Reshaping a nanobody against a bacterial Peptidase S24-like protein

The nanobody covers a surface of strands and loops on a bacterial Peptidase S24-like protein, where hydrophobic side chains lie among acidic ones. Every structure and binding outcome here is predicted, and none is measured.

Target sequence: MIPYQVISEQSLSAGYGNGYTDEQETYTVYWDKDVRYDYAAEIEGNSMEPKFHSGDIALIRKTHVNDYDGCVCVIDDIANQRVYIKKIHIEDTHVRLESLNKDTYDNGELIYPDILLENTENLRLIGKVIDSFKPIEIK

Starting nanobody: QVQLQESGGGLVQAGGSLRLSCAVSGIISSSANMYWYRQAPGKQRELVAIIFIGDIPLYADSAKGRFTISRDNTKNTVYLQMDNLKPEDTAVYYCNAQTPDGSYWGQGTQVTVSS

Predicted structure:
Amino acid sequence: MIPYQVISEQSLSAGYGNGYTDEQETYTVYWDKDVRYDYAAEIEGNSMEPKFHSGDIALIRKTHVNDYDGCVCVIDDIANQRVYIKKIHIEDTHVRLESLNKDTYDNGELIYPDILLENTENLRLIGKVIDSFKPIEIK
Amino acid sequence: QVQLQESGGGLVQAGGSLRLSCAVSGIISSSANMYWYRQAPGKQRELVAIIFIGDIPLYADSAKGRFTISRDNTKNTVYLQMDNLKPEDTAVYYCNAQTPDGSYWGQGTQVTVSS
């Protein structure tokens, strides 16, 4: 049983420009694997199904990756105080944030469409998702 | 006020290298997402590379394996190291800073790659 300190969405967003602080807005979950990580955060919503499930814990690292294009990242939207998990792509005229869930409405439109950003003035990349897990429930 | 000044462009033979610099003033470059764009005559301006806050780099397909974006916080300067240059890399290269307060552009530096 390995403890993981899960940081809240609010604490991730509040760290913009200053980095993560050790205080506060964390809770402990347990998993039976020991993985190096920089941040642990709860996944909310279904936009990254079937790979990532709502309620699971994502493990994030600022790793020595020389190119993050095509990686699944945790992204902080400062303007809306929201944190997303998306696959990030650089394209000729924009940055594209891809949701892995390709479920459609009856008319064939994606429920979770890609987000196209011509600028990223309110976005910060927190790090790469390196693993995720369903936390072990302790009575 | 925010100012971006590109330098390091010039004429280079195919297969050669150049290092572009973007000197930043008025903001701390490590507090912004920093971009390199390029624009060739008659073409749409295109993204080349981004370095996000936290020194997280992304590269367009045209740059992968040949270009390296980096940042020197002691000089408040962003770099684009361009290796194995090709004639199709000929363009004006622009530095761009994207911050919550706005988007800022430099004047550009010309890169010309001869065959």

Numbering runs sequentially along each chain, without an antibody scheme. Each mutant is built on and compared with the working design, the best so far. Swapped residues are the binder's, and the residues they touch are the target's.

1. What happens when CDR2 swaps isoleucine 56 to glutamate, proline 57 to tyrosine and tyrosine 59 to histidine? The first two pack on Tyr68, the isoleucine also on Leu125, and the tyrosine's backbone hydrogen-bonds to Asp67. Result: Predicted affinity falls sharply, and no reliable pose emerges. Putting a charge against hydrophobic partners may contribute.

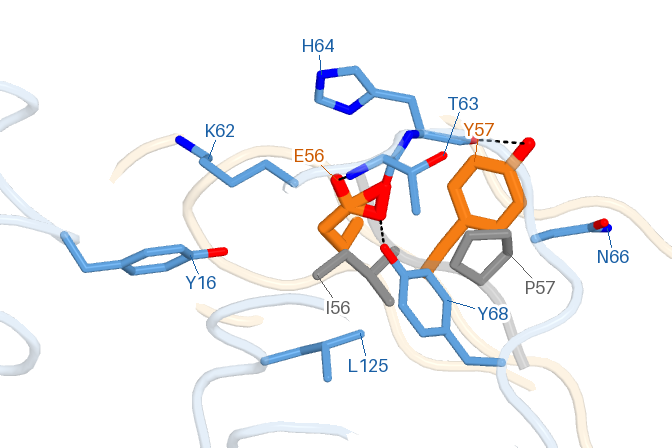
Isoleucine 56 to glutamate and proline 57 to tyrosine near Tyr68 and Leu125, with old side chains gray, new ones orange and target residues blue. Dashes in these pictures mark polar contacts in a single prediction; the text follows the consensus of the predictions, so the two can differ.

2. How do proline 57 to arginine and leucine 58 to glutamate fare? Both rest on Tyr68, and the leucine also meets Ile88 and Ile90. Result: Computed binding goes far down, leaving the placement uncertain. Glutamate probably suits this greasy patch poorly.

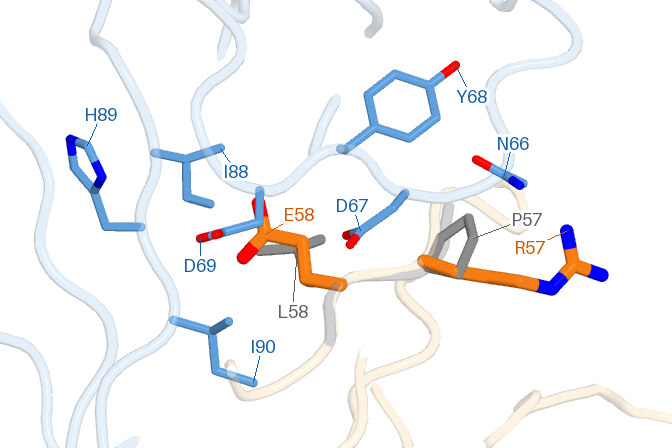
Proline 57 to arginine and leucine 58 to glutamate, overlaid on the earlier pose near target Tyr68, Ile88 and Ile90.

3. What about tyrosine 59 to alanine with glutamine 98 to leucine? The tyrosine lies against Asp67, while the CDR3 glutamine hydrogen-bonds to Thr120. Result: Predicted affinity falls steeply, with no trustworthy complex. Leucine's side chain cannot hydrogen-bond and alanine offers little packing, so either could matter.

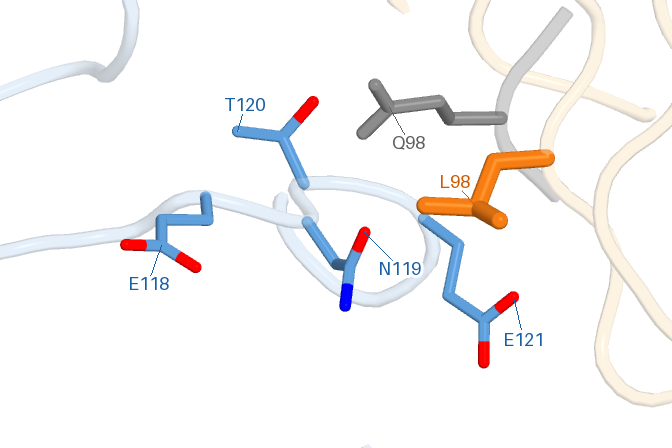
Glutamine 98 to leucine beside target Asn119, Thr120 and Glu121.

4. What follows from serine 30 to arginine, tyrosine 35 to phenylalanine and isoleucine 50 to methionine? The serine has no steady partner, the tyrosine hydrogen-bonds to Thr120, and the isoleucine packs on Ile90. Result: Computed binding goes up, and this mutant becomes the working design. The pose shifts, bringing binder Phe35, Met50 and Phe52 onto target Leu117, while Arg30 only grazes Tyr16. Binder Asn33 loses its bonds to Thr120, but Glu46 escapes the like charge of target Asp92. The hydrophobic cluster plausibly outweighs the lost bonds, though no swap can be credited alone.

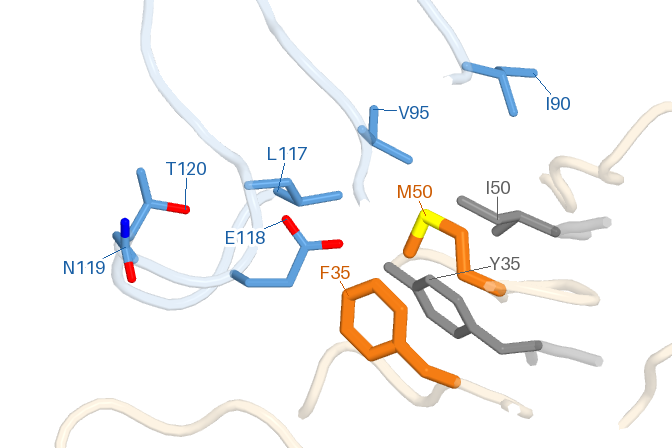
Tyrosine 35 to phenylalanine and isoleucine 50 to methionine near target Ile90, Leu117 and Thr120.

5. What do serine 31 to threonine and leucine 58 to lysine do? The serine's backbone now hydrogen-bonds to Asn122, and the leucine sits against Tyr68, Ile90 and Val95. Result: Predicted affinity falls a long way, and the model settles on no clear pose. Burying lysine among hydrophobic residues is a likely cost.

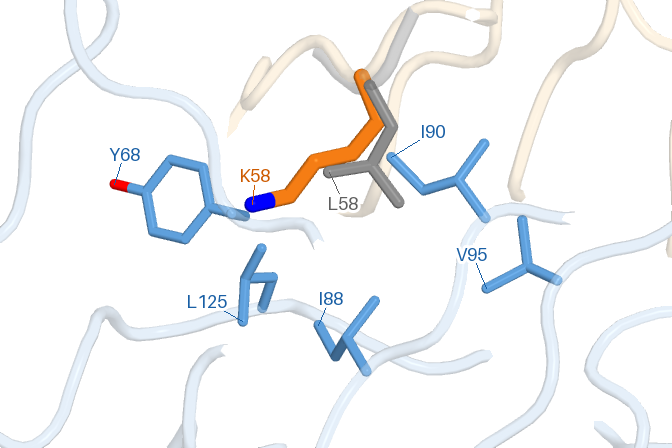
Leucine 58 to lysine, overlaid on the earlier pose near target Tyr68, Ile90 and Val95.

6. How does the binder respond to phenylalanine 35 to tyrosine and isoleucine 53 to glycine? The ring touches Leu117, and the isoleucine spans Tyr16, Ile78 and Asn122 through Arg124. Result: Computed binding goes down heavily, without a dependable structure. The starting design docks with tyrosine here, so the missing isoleucine side chain seems the stronger suspect.

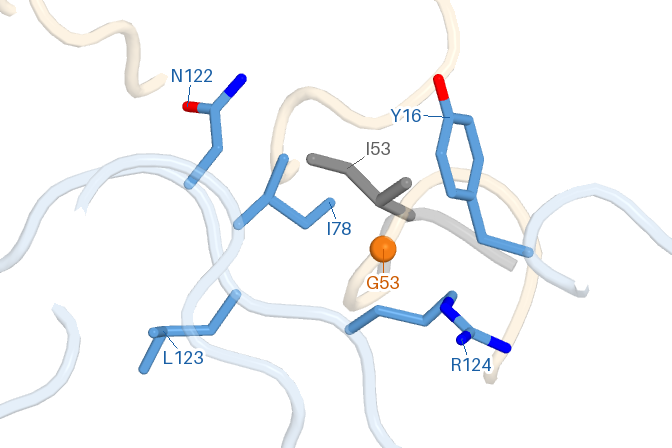
Isoleucine 53 to glycine, overlaid on the earlier pose near target Ile78, Asn122 and Arg124.

7. What comes of alanine 32 to leucine and asparagine 33 to histidine in CDR1? The alanine has no regular partner, and the asparagine hydrogen-bonds to the backbone of Leu123. Result: There is a large fall in predicted affinity, and docking becomes uncertain. The bulkier pair may crowd the loop.

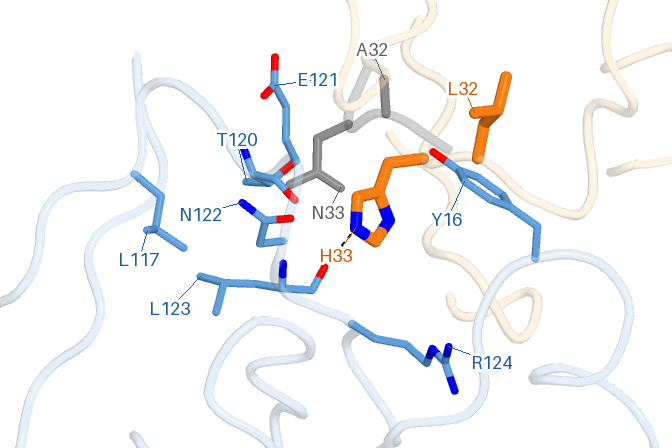
Alanine 32 to leucine and asparagine 33 to histidine near target Asn122 and Leu123.

8. What is the effect of phenylalanine 35 to tryptophan and proline 100 to arginine? The phenylalanine packs on Leu117 and the proline on Asn122. Result: Predicted affinity rises, and both swaps enter the working design. Binder Trp35 keeps Leu117 and adds Val95 and Glu118, while Arg100 lies against Glu121. The wider ring probably fills more space, and arginine may suit its acidic neighbor, although no salt bridge appears.

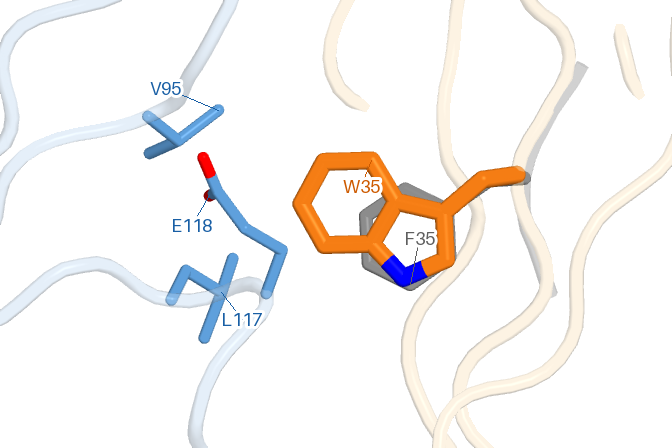
Phenylalanine 35 to tryptophan beside target Val95, Leu117 and Glu118.

9. Where do tryptophan 35 to leucine and phenylalanine 52 to leucine lead? Both rings touch Leu117, and the phenylalanine also covers Leu123 through Leu125. Result: Computed binding goes down by a wide margin. The pose moves, binder Leu35 merely brushes Thr120, and Leu52 retains only Leu123 and Leu125. Neither reaches Leu117, suggesting that hydrophobicity needs enough size behind it here.

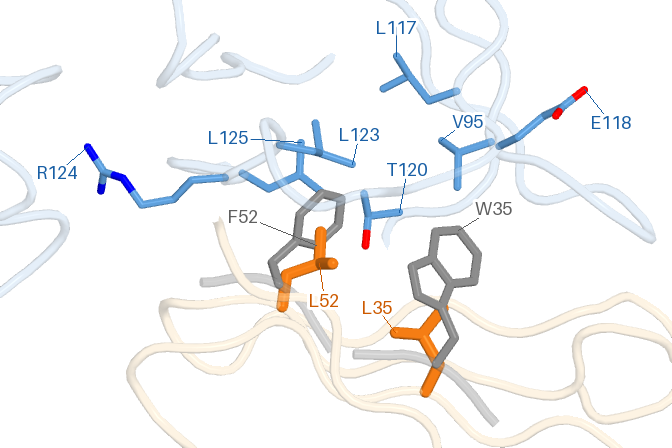
Tryptophan 35 and phenylalanine 52 to leucine near target Leu117, Leu123 and Leu125.

10. How do glycine 54 to serine, proline 57 to valine and arginine 100 to proline play out? The glycine skims His64 and Arg124, the proline now packs on His64, and the arginine on Glu121. Result: Predicted affinity falls greatly. Binder Ser54 gains hydrogen bonds to Lys62 and Leu125, Val57 hardly meets His64, and Pro100 returns to Asn122. Binder Met50 and Phe52 lose Leu117, a loss the new bonds apparently cannot offset.

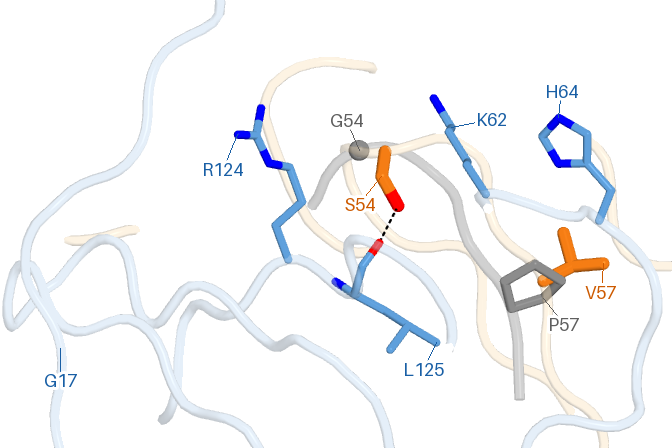
Glycine 54 to serine and proline 57 to valine near target Lys62, His64 and Leu125.

11. What about leucine 58 to isoleucine with arginine 100 to phenylalanine? The leucine touches Tyr68, Ile90 and Val95, and the arginine Glu121. Result: Computed binding goes sharply down, with no convincing pose. Isoleucine's different branching or the lost positive charge could be responsible.

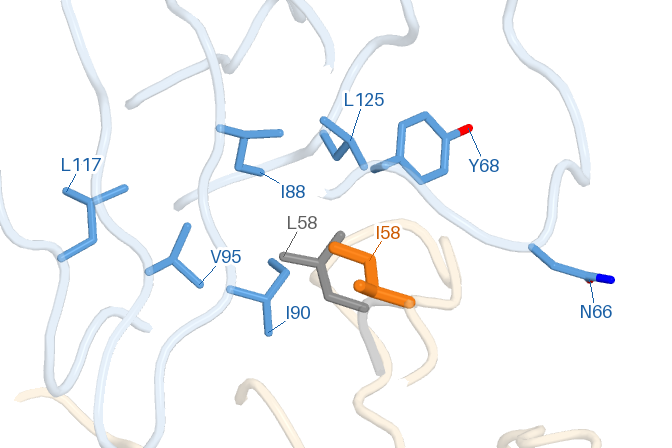
Leucine 58 to isoleucine among target Tyr68, Ile90 and Val95.

12. What happens with serine 31 to valine and glutamine 98 to arginine? The serine's backbone bonds to Asn122, and the glutamine now bonds to the backbone of Glu118. Result: Predicted affinity falls markedly, and the binder has no secure placement. The contacts do not explain this, since valine keeps its backbone groups and arginine can also donate hydrogen bonds.

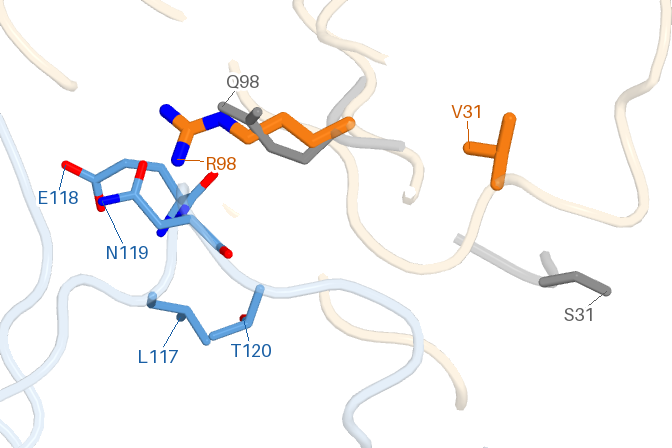
Serine 31 to valine and glutamine 98 to arginine, overlaid on the earlier pose near target Glu118 and Asn119.

13. How do phenylalanine 52 to tryptophan and proline 57 to threonine fare? The ring lies across Leu117 and Leu123 through Leu125, and the proline against His64. Result: Computed binding goes down steeply, leaving the complex unresolved. Tryptophan may overfill the site, or the loop may need proline's stiffness.

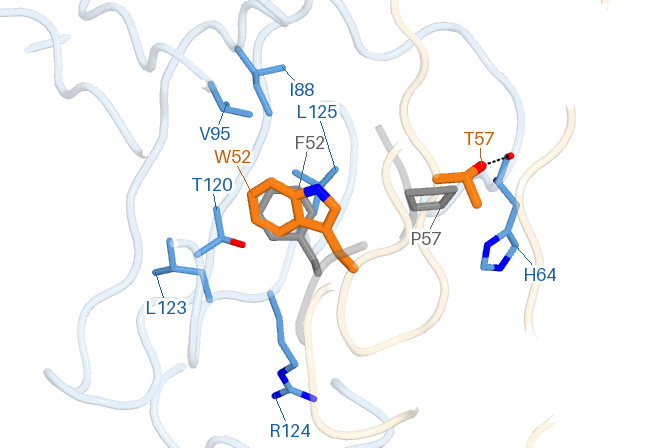
Phenylalanine 52 to tryptophan and proline 57 to threonine near target His64, Leu123 and Leu125.

14. What do methionine 50 to isoleucine and isoleucine 53 to valine bring? The methionine touches Leu117, and the isoleucine Ile78, Asn122 and Arg124. Result: Predicted affinity falls. In a shifted pose, binder Ile50 returns to Ile90, Val53 keeps only Arg124, and Trp35 and Phe52 leave Leu117. The shorter side chains seem unable to maintain the cluster.

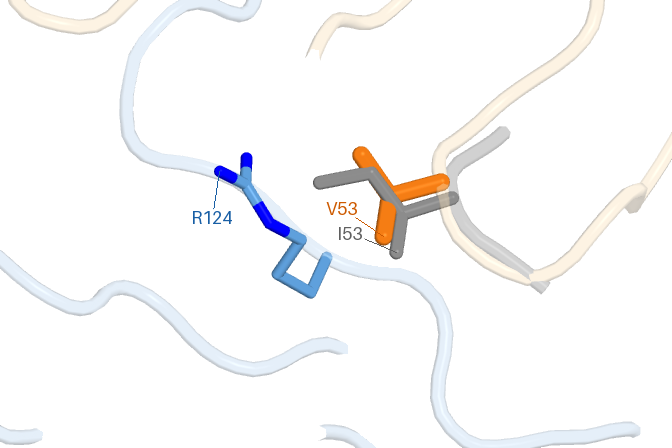
Isoleucine 53 to valine beside target Arg124, with the old binder overlaid on the new pose.

15. What follows from tryptophan 35 to aspartate, phenylalanine 52 to isoleucine and leucine 58 to threonine? Together the old residues cover Tyr68, Ile90, Val95, Leu117 and Leu125. Result: Computed binding goes far down, and no credible pose is found. All three shrink, probably weakening the packing, and aspartate may be repelled by target Glu118.

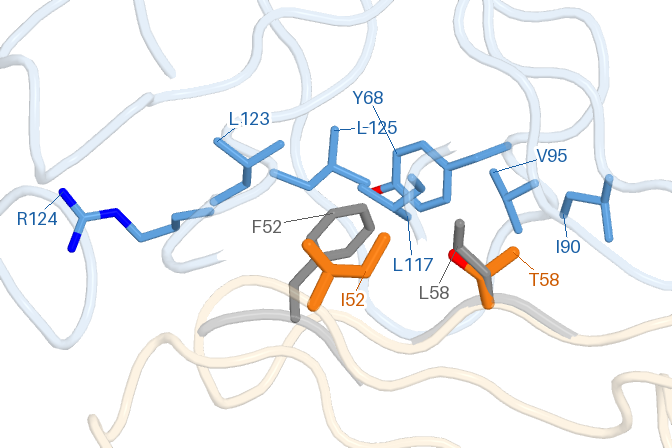
Phenylalanine 52 to isoleucine and leucine 58 to threonine, overlaid on the earlier pose near target Tyr68, Leu117 and Leu125.

16. What comes of asparagine 33 to aspartate and isoleucine 53 to glycine? The asparagine lightly touches Leu117, Asn122 and Leu123, while the isoleucine packs on Ile78, Asn122 and Arg124. Result: Predicted affinity falls sharply, with the docking left in doubt. As in mutant 6, glycine removes a packing side chain, though the added charge may also hurt.

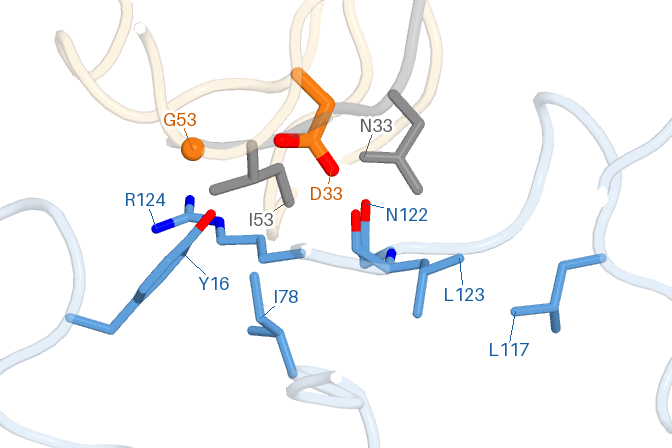
Asparagine 33 to aspartate and isoleucine 53 to glycine near target Ile78, Asn122 and Arg124.

The best design overall is mutant 8, carrying Arg30, Trp35, Met50 and Arg100. Its predicted affinity is far above the start's, with moderate confidence in the modelled interface.

Final nanobody: QVQLQESGGGLVQAGGSLRLSCAVSGIISRSANMWWYRQAPGKQRELVAMIFIGDIPLYADSAKGRFTISRDNTKNTVYLQMDNLKPEDTAVYYCNAQTRDGSYWGQGTQVTVSS

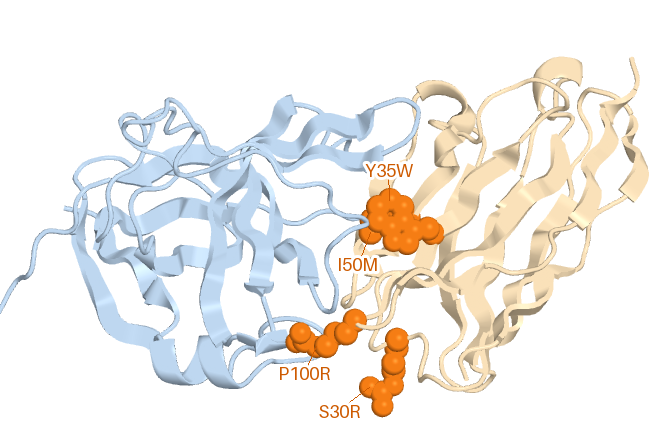
The final complex, with the target pale blue, the binder pale orange and side chains that differ from the start as orange spheres.

The predictions favor a hydrophobic cluster on target Leu117, built from a large aromatic at binder position 35, methionine at 50 and phenylalanine at 52. Beside it, binder Ile53 covers target Ile78 and Arg124, Ile56 meets Tyr68 and Leu125, Pro57 rests on His64, and Leu58 fits Tyr68, Ile90 and Val95. At the polar rim, they favor binder Gln98 bonding to the backbone of Glu118, Arg100 beside Glu121, and the unchanged Lys64 pairing with Asp67.

The modelled outcomes argue against charges at binder positions 35, 56 and 58, smaller side chains at 52 and 53, and hydrogen bonds gained at the expense of packing on Leu117. Because every mutant combines swaps, each single-position preference remains an inference.